# Reading an antibody interface with thioredoxin

A tryptophan sits directly ahead of the active-site cysteine pair in this thioredoxin from Chloroflexota. Its broad indole ring marks a site built mostly from loops, addressed here by a ranked series of antibody Fv variants. All structures are computer models, and every effect on binding is predicted from them rather than measured.

Target sequence: MDNHANLFHVSDKDFKTKVLDSAEPVIVDFWATWCGPCRAIAPVYEKLSDKFQGKMGFAKMDVDQNLRTPGDYGIQAIPTIIVFKDGKEVHRMVGPHPARLEAEIEKVLATA

Starting Fv: VH: QVQLVQSGAEVKKPGASVKVSCKGSGYTFTDYYMHWVRQAPGQRLEWIGEINPKNKLAKYNQKFKGRVTLTVDISASTAYMELSSLRSEDTAVYYCARLVRSWDYMYLDIWGQGTLVTVSS VL: DVVMTQSPLSLPVTPGEPASISCRSSQSFDEHNAKSLLNWYLQKPGQSPQLLIYGVSNRASGVPDRFSGSGSGTDFTLKISRVEAEDVGVYYCMQLLILSSTFGQGTKVEIK

Predicted starting complex, target first:
């Protein structure tokens, strides 16, 4: 049961409104159900969504169900995690180790 | 026994279209993406694209986007590759291949026998 | 776009001698767990390609242990410890990525 209010799915249809048009920074996890490394990140990503509620939105996009947005951002490998601020990509992590994700997020937020 | 069986050789004129079929047997067709790869005489293997038979979404090598269409018929366990506006440089053997995905790996494990498409005036 | 470059393109060998084939990717995926998407194929004369090595170093079913793969970063190697006559053909490395997949040029191994 996923009860994380700051964790939400996005699709090609709503990516603009939920991510690009957001007043807060939004981090996006590009993932797929078959991807083992993606599943390794998921528990940490969920915990961090609670920690940074009110500071950063936490989105997920399934690359098997959505082709346009991953194509537009050149997603070649998964997991790829991208931070968006003011409609622009400001940070990218390809295959990040779960233990490093919090530190990278804090770096991005410190420069905002 | 897992098998991919492709349609027979084709001879086409420039400007025509060709549709190559690839029938899978011995496995659950919708559990595996289908890839298409071609090989011109004496040349390297060249990736054309892939299709997810479950949701029918296809990705294409940008070189071929606009001329290639990948489709499936799930009830027939068959994938199709259609290439339009044929040119002489499209003369090649066209292969289908099944993608295996696991937790840590992706690879093409089973290949069709190939379909020779010859484009000549 | 990711480009895969093989060396050498032609490799004449004497049976019983070792052979080594290099594959270089234009982008590194080591820190991203994407290296598990690097595979090797053998196309024997007149045949379809067949899977030889997957995930850099894992032999496919039925592949003799004289074949081994290694590498990291942008540099990958296929080795044949003692070439046999049945090993002739064209060897391809392939990077299998989310948006696209790319083959190397191929290395033609032949007996001389």
């Amino acid at each position: 049961m996923d009860n994380h209010a700051n964790l939400f799915h996005v699709s090609d249809k709503d990516f603009k409104t939920k991510v690009l048009d957001s007043a807060e920074p939004v981090i996006v996890d590009f993932w797929a159900t078959w991807c083992g490394p993606c599943r390794a990140i998921a528990p940490v990503y969920e915990k961090l969504s609670d920690k940074f509620q009110g500071k950063m939105g936490f989105a997920k996009m399934d690359v098997d169900q959505n082709l346009r947005t991953p194509g537009d951002y050149g997603i070649q490998a998964i997991p790829t995690i991208i931070v968006f601020k003011d409609g622009k990509e400001v940070h990218r992590m390809v295959g990040p180790h779960p233990a490093r994700l919090e530190a990278e997020i804090e770096k991005v937020l410190a420069t905002a | 026994q897992v098998q991919l069986v492709q349609s027979g050789a084709e001879v086409k004129k420039p400007g025509a279209s060709v549709k190559v079929s690839c029938k899978g047997s011995g496995y659950t067709f919708t559990d595996y993406y289908m890839h298409w790869v071609r090989q011109a005489p004496g040349q390297r293997l060249e990736w054309i694209g892939e299709i997810n038979p479950k949701n029918k979404l296809a990705k294409y090598n940008q070189k071929f986007k606009g001329r290639v269409t990948l489709t499936v018929d799930i009830s027939a366990s068959t994938a199709y590759m259609e290439l339009s506006s044929l040119r002489s440089e499209d003369t090649a053997v066209y292969y289908c291949a099944r993608l295996v995905r696991s937790w840590d790996y992706m690879y093409l494990d089973i290949w069709g026998q190939g379909t020779l498409v010859t484009v000549s005036s | 776009d990711v480009v895969m470059t093989q060396s050498p393109l032609s490799l004449p060998v004497t049976p019983g001698e070792p052979a080594s084939i290099s594959c270089r990717s234009s982008q590194s995926f080591d820190e991203h767990n994407a290296k598990s998407l690097l595979n090797w194929y053998l196309q024997k004369p007149g045949q379809s390609p067949q899977l030889l090595i997957y995930g850099v170093s894992n032999r496919a079913s039925g592949v003799p242990d004289r074949f081994s793969g290694s590498g990291s970063g942008t540099d990958f190697t296929l080795k044949i410890s003692r070439v046999e006559a049945e090993d002739v053909g064209v060897y391809y490395c392939m990077q299998l990525l989310i948006l696209s997949s790319t083959f190397g040029q191929g290395t033609k191994v032949e007996i001389k």

HC and LC mark the antibody's heavy and light chains; residues without a chain label belong to the target. Numbering is sequential along each chain.

In the starting model, the heavy chain meets Trp34, Gly36, Arg39, Asp64 and Leu67, while the light chain reaches Trp34, Pro37 and the stretch around Gln76. Each candidate is made from, and compared with, the best design so far, called the baseline.

## 1. HC Arg101Tyr / LC His32Leu

HC Arg101, in CDR-H3, lies against Trp34 and forms a salt bridge with Asp64. LC His32, in CDR-L1, grazes Gly95. What happens when they become tyrosine and leucine?

Prediction: A loss, so the baseline stays. The model finds no reliable pose from which to read new contacts. Tyrosine cannot supply a positive charge opposite Asp64, which may matter, but either mutation could be responsible.

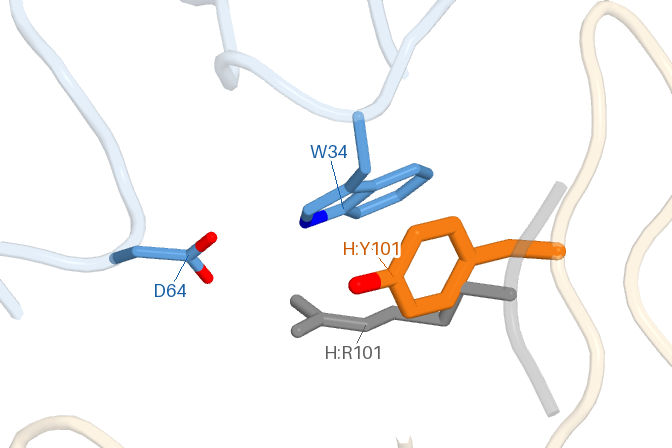
HC Arg101Tyr beside Trp34 and Asp64, with the old side chain gray, the new one orange and target residues blue. Here and below, any dashes link polar atoms that lie close in one sampled model; some don't hold up in repeat predictions, and the text doesn't count them.

## 2. HC Arg101Lys / LC Leu97Lys

Lysine replaces both HC Arg101, the partner of Trp34 and Asp64, and LC Leu97, which rests on Gln76 from CDR-L3. How does this pair fare?

Prediction: The candidate is set aside with a large predicted loss and no dependable pose. Lysine keeps arginine's charge but lacks its flat guanidinium group, and at LC 97 it puts a charge where a nonpolar side chain was. Either change might be costly.

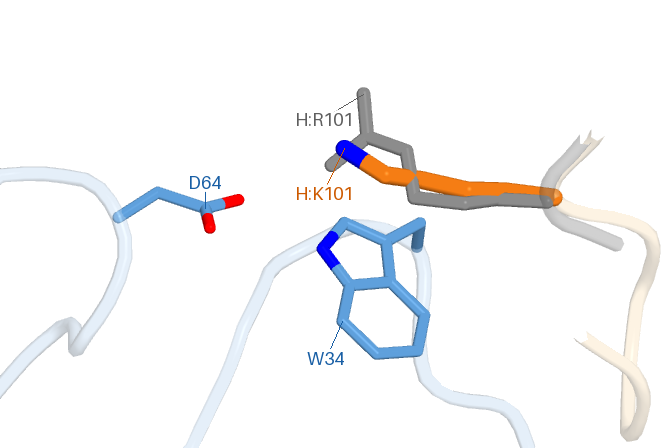
HC Arg101Lys, laid onto the baseline's pose, with Trp34 and Asp64.

## 3. LC Asn33Leu / LC Leu97Tyr

LC Asn33, in CDR-L1, touches Pro37, and LC Leu97 touches Gln76. What follows from making the first nonpolar and the second aromatic?

Prediction: A loss, leaving the starting design as the baseline. The placement of the antibody is too uncertain for contacts to explain the result or separate the mutations.

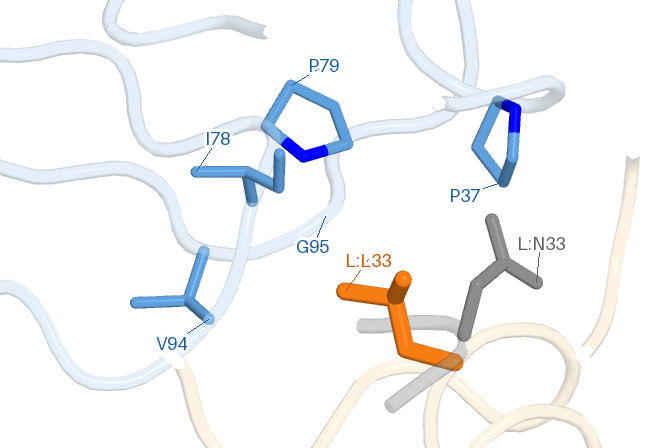
LC Asn33Leu with Pro37, Ile78, Pro79, Val94 and Gly95.

## 4. LC Asp30Pro

LC Asp30, in CDR-L1, has no consistent contact with the target. Does a proline here make a difference?

Prediction: It brings a predicted gain, and LC Asp30Pro joins the baseline. The proline settles against Val94 and Gly95. Its compact nonpolar ring probably suits this patch better than a carboxylate does, and it may also steady the loop.

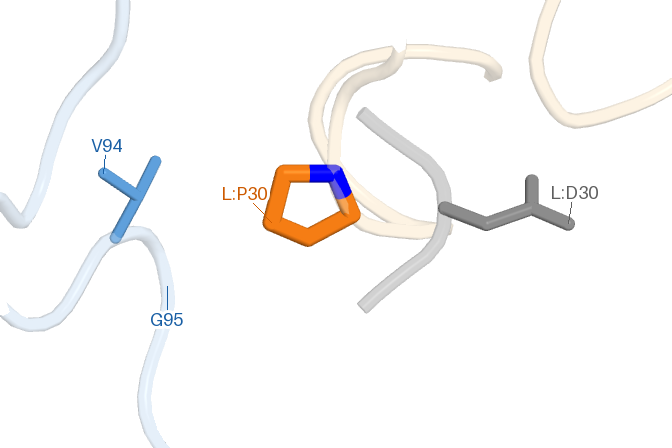
LC Asp30Pro with Val94 and Gly95.

## 5. HC Ala58Leu / LC Pro30Phe

HC Ala58, in CDR-H2, only brushes Leu67, while LC Pro30 lies on Val94 and Gly95. What is the effect of enlarging both?

Prediction: A large loss, and neither mutation is kept. No trustworthy pose emerges. Phenylalanine may be too bulky or give up proline's restraint on the loop, though the new leucine could equally disturb CDR-H2.

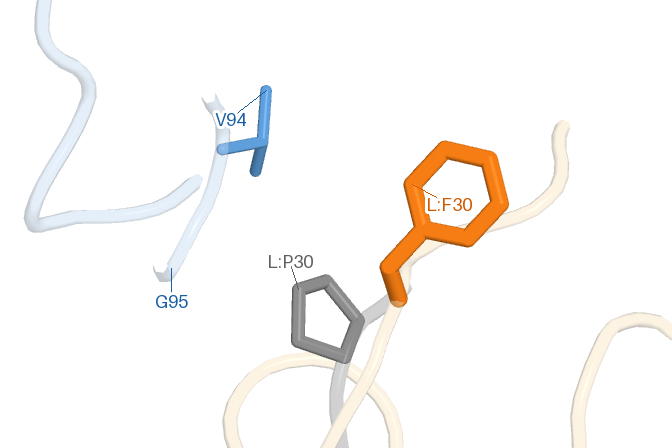
LC Pro30Phe with Val94 and Gly95.

## 6. LC Leu99Asn

In CDR-L3, LC Leu99 lies along Gly74, Ile75 and Gln76. How does a polar side chain of similar size compare?

Prediction: Asparagine gives a predicted loss, so leucine stays. The amide makes a hydrogen bond to the Ile75 backbone, but the packing disappears. That bond probably does not repay the lost nonpolar contact and the cost of taking an amide out of water.

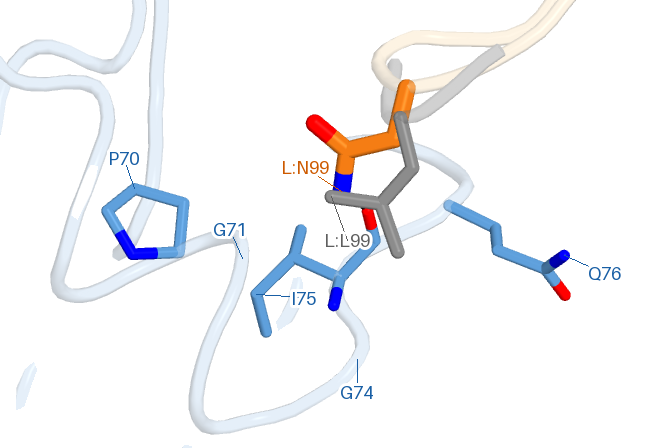
LC Leu99Asn with Pro70, Gly71, Gly74, Ile75 and Gln76.

## 7. LC Asn33Ile

In the current baseline, LC Asn33 sits against Ala77. What does isoleucine do in its place?

Prediction: A gain, and LC Asn33Ile is carried forward. Isoleucine contacts Pro37 and Gly95. Nearby, LC His32 acquires a hydrogen bond to the Gly95 backbone, while LC Pro30 stops touching that glycine. A branched nonpolar side chain plausibly fits this uncharged surface. Leucine here, in candidate 3, came with a second mutation, so that loss does not establish a preference between the isomers.

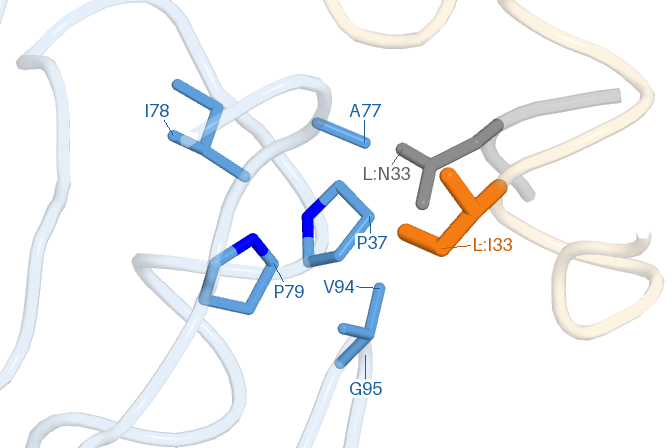
LC Asn33Ile with Pro37, Ala77, Ile78, Pro79, Val94 and Gly95.

## 8. LC Ile98Leu / LC Leu99Phe

LC Ile98 contacts Trp34, Gln76, Ala77 and Ile78, and shares a backbone-to-backbone hydrogen bond with Gln76. LC Leu99 touches Gly71, Gly74, Ile75 and Gln76. What comes of reshaping these CDR-L3 neighbours?

Prediction: The pair yields a predicted gain, and both enter the baseline. LC Leu98 keeps the backbone bond and rests on Val63, Ile75 and Gln76. LC Phe99 reaches the helical residues Leu67, Pro70 and Gly71, and LC Gln27 adds a hydrogen bond to Gln76. The loop seems to fit this largely nonpolar surface better, although neither mutation can be credited alone.

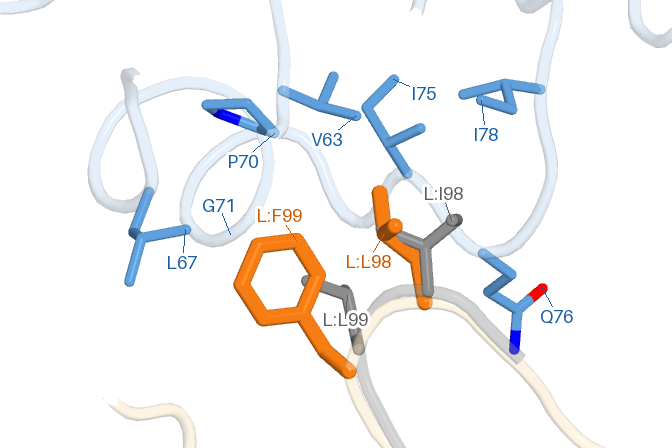
LC Ile98Leu / LC Leu99Phe with Val63, Leu67, Pro70, Gly71, Ile75, Gln76 and Ile78.

## 9. HC Leu57Phe / HC Arg101Val

HC Leu57, in CDR-H2, leans on Gln65 and Leu67, and HC Arg101 still engages Trp34 and Asp64. How do phenylalanine and valine perform?

Prediction: A large loss, and the baseline stands. Phenylalanine touches Asp64, Gln65 and Leu67; valine meets Trp34 but cannot form the salt bridge. Asp64 instead pairs with HC Lys59, is pressed by HC Tyr33 and lies near the like charge of HC Glu50. The hydrogen bonds from HC Asn55 to the Asp64 backbone and Gln65 vanish, as does that from LC Gln27 to Gln76. This disturbed polar network is a likely cause, to which either mutation may contribute.

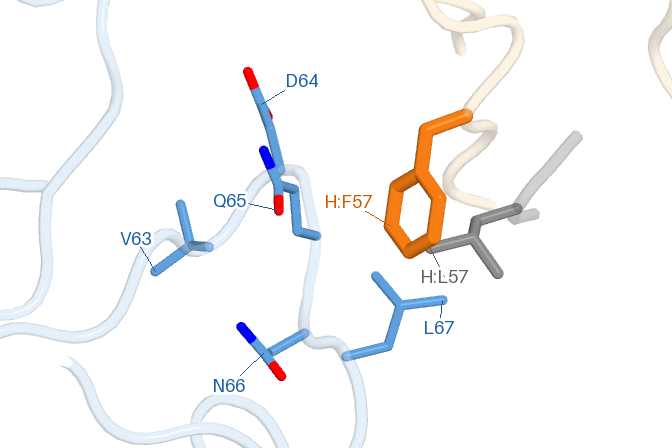
HC Leu57Phe with Val63, Asp64, Gln65, Asn66 and Leu67.

## 10. HC Arg101Tyr / HC Trp103Asp

Within CDR-H3, HC Arg101 spans Trp34 and Asp64, while HC Trp103 lies against Arg39 and bonds to Gly36 backbone to backbone. What results from tyrosine and aspartate at these positions?

Prediction: The outcome is a predicted loss, and both are dropped. Tyrosine retains contact with Trp34 but not Asp64. Aspartate keeps the Gly36 bond and forms a salt bridge with Arg39, while HC Asn55 loses its bond to Gln65. The new charge pair apparently fails to make up for what arginine, tryptophan or both provided.

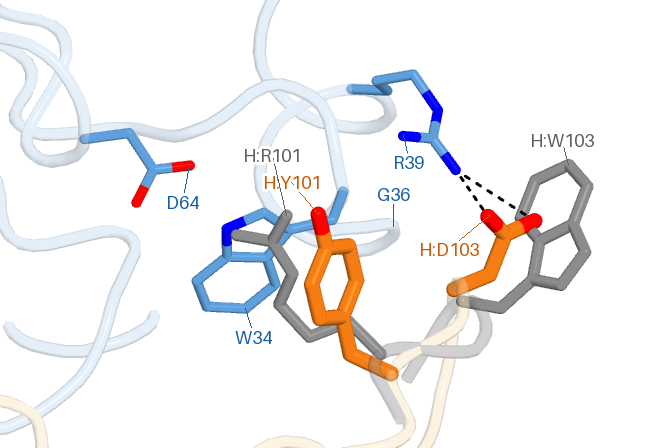
HC Arg101Tyr / HC Trp103Asp with Trp34, Gly36, Arg39 and Asp64.

## 11. LC Leu97Ser

LC Leu97 rests against the polar Gln76. What happens with a small, hydroxyl-bearing serine there?

Prediction: A large loss, so leucine remains. Serine both touches Gln76 and hydrogen-bonds to it, but LC Gln27 loses its own bond to that residue, and LC Phe29 picks up contact with Val94. Leucine's nonpolar shape may help hold CDR-L3 and CDR-L1 in position. That reading also fits the losses with lysine and tyrosine here, though neither was tested alone.

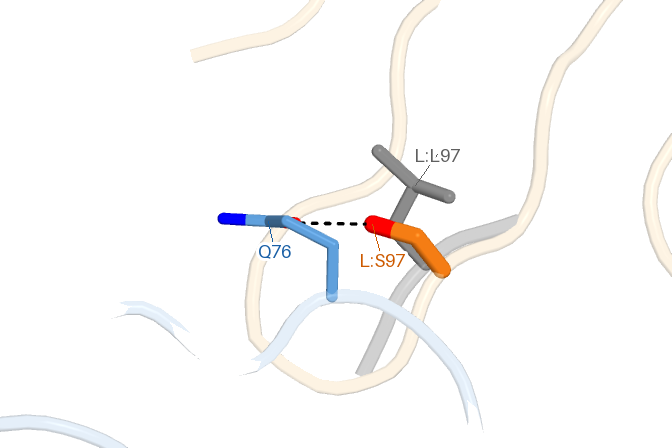
LC Leu97Ser with Gln76.

## 12. LC His32Asn

LC His32 now contacts Pro37 and Gly95 and hydrogen-bonds to the Gly95 backbone. How does the smaller, neutral asparagine compare?

Prediction: Essentially no change, and the baseline keeps histidine. Asparagine only skims Pro37 and Gly95, without the hydrogen bond. Histidine's contacts therefore seem to contribute less than the structure suggests.

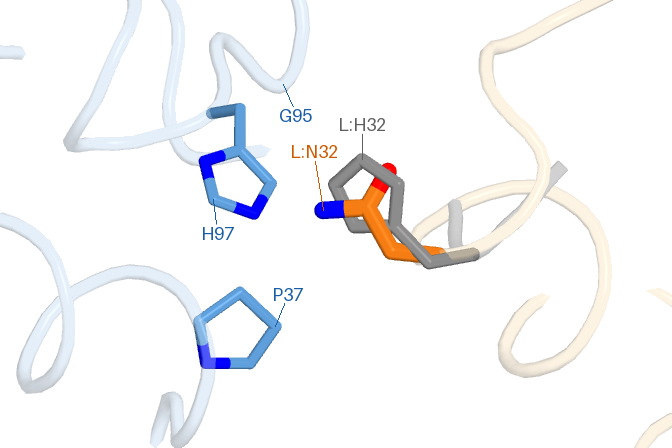
LC His32Asn with Pro37, Gly95 and His97.

## 13. LC His32Asp

The same histidine, lying against Pro37 and Gly95, becomes aspartate. What does this mutation do?

Prediction: It produces a large predicted loss and is discarded. Aspartate holds no lasting contact with the target, and LC Phe29 comes away from Gln76. Since the similarly shaped asparagine is tolerated, negative charge is the likely cause: a carboxylate is costly to strip of water beside an uncharged surface.

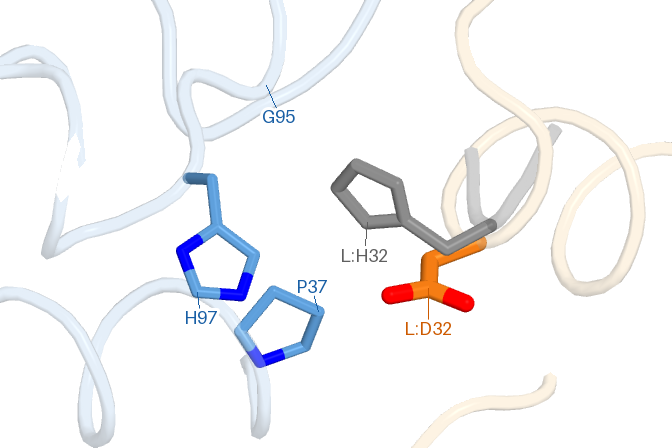
LC His32Asp with Pro37, Gly95 and His97.

## 14. HC Asp104Tyr

HC Asp104, in CDR-H3, makes only glancing contact with Gly36 and Pro37. What is the effect of an aromatic ring here?

Prediction: The candidate is about level with the baseline and is not adopted. Tyrosine lies more fully against Gly36 and Pro37, while HC Asn55 loses its bond to Gln65. These changes may cancel, or both may matter little.

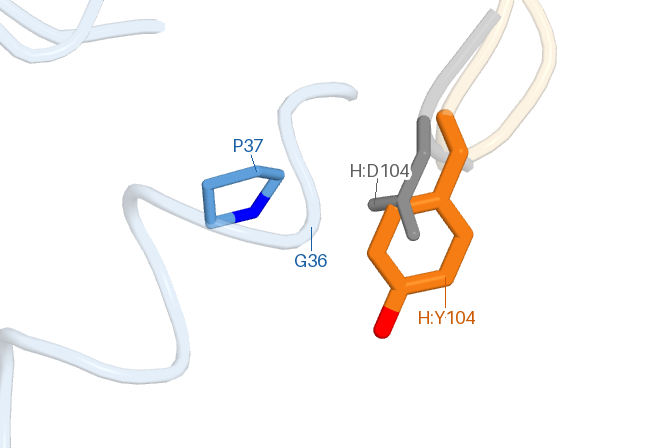
HC Asp104Tyr with Gly36 and Pro37.

## 15. HC Met106Ser

HC Met106, also in CDR-H3, sits against Trp34. What follows from shortening it to serine?

Prediction: No appreciable change, and methionine stays. Serine scarcely reaches Trp34, and the salt bridge between HC Arg101 and Asp64 is lost too. The contacts do not explain why this costs so little, and the result cautions against treating that bridge as indispensable.

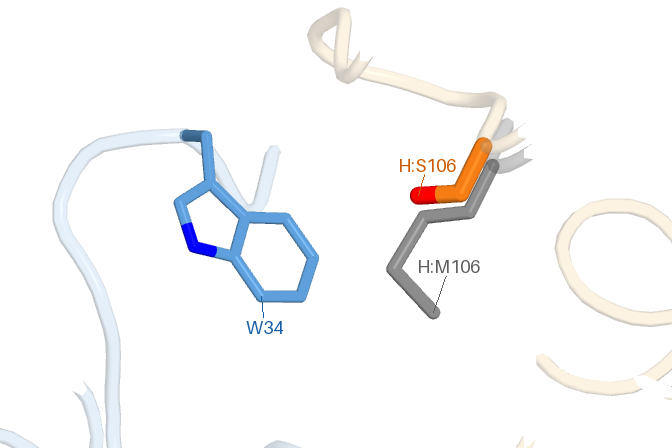
HC Met106Ser with Trp34.

## The resulting design

Candidate 8 is the overall best, carrying LC Asp30Pro / LC Asn33Ile / LC Ile98Leu / LC Leu99Phe. It shows a large predicted gain over the start, with moderate confidence in its modelled interface.

Final Fv: VH: QVQLVQSGAEVKKPGASVKVSCKGSGYTFTDYYMHWVRQAPGQRLEWIGEINPKNKLAKYNQKFKGRVTLTVDISASTAYMELSSLRSEDTAVYYCARLVRSWDYMYLDIWGQGTLVTVSS VL: DVVMTQSPLSLPVTPGEPASISCRSSQSFPEHIAKSLLNWYLQKPGQSPQLLIYGVSNRASGVPDRFSGSGSGTDFTLKISRVEAEDVGVYYCMQLLLFSSTFGQGTKVEIK

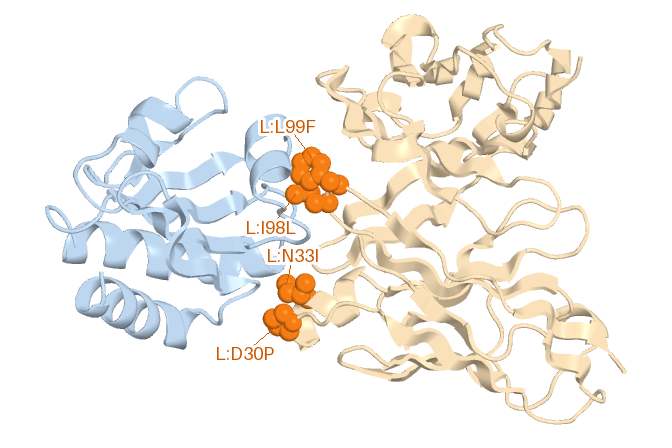
The whole final complex, with the target pale blue, the binder pale orange and side chains that differ from the start as orange spheres.

## What this target wants from a binder

In CDR-L1, the predictions favor compact nonpolar side chains facing Val94 and Gly95: proline at LC 30 and isoleucine at LC 33, each supported by a single mutation. LC 32, beside Pro37, accepts histidine or asparagine.

In CDR-L3, they favor leucine at LC 97 against Gln76, along with the pairing of LC Leu98 and LC Phe99. That pair covers the surface from Val63 and Ile75 to Leu67 and Pro70 while keeping the backbone bond to Gln76.

On the heavy chain, they favor retaining HC Arg101 at Trp34 and Asp64, HC Trp103 at Gly36 and Arg39, and HC Leu57 at Leu67, although these were only changed in double mutants. HC Tyr33 and HC Asn55 supply hydrogen bonds around Asp64 but were never varied. HC 104 and HC 106 each tolerate the replacement tried.

The predictions argue most clearly against aspartate at LC 32 and against trading leucine at LC 97 or LC 99 for a small polar side chain, even one that makes a new hydrogen bond.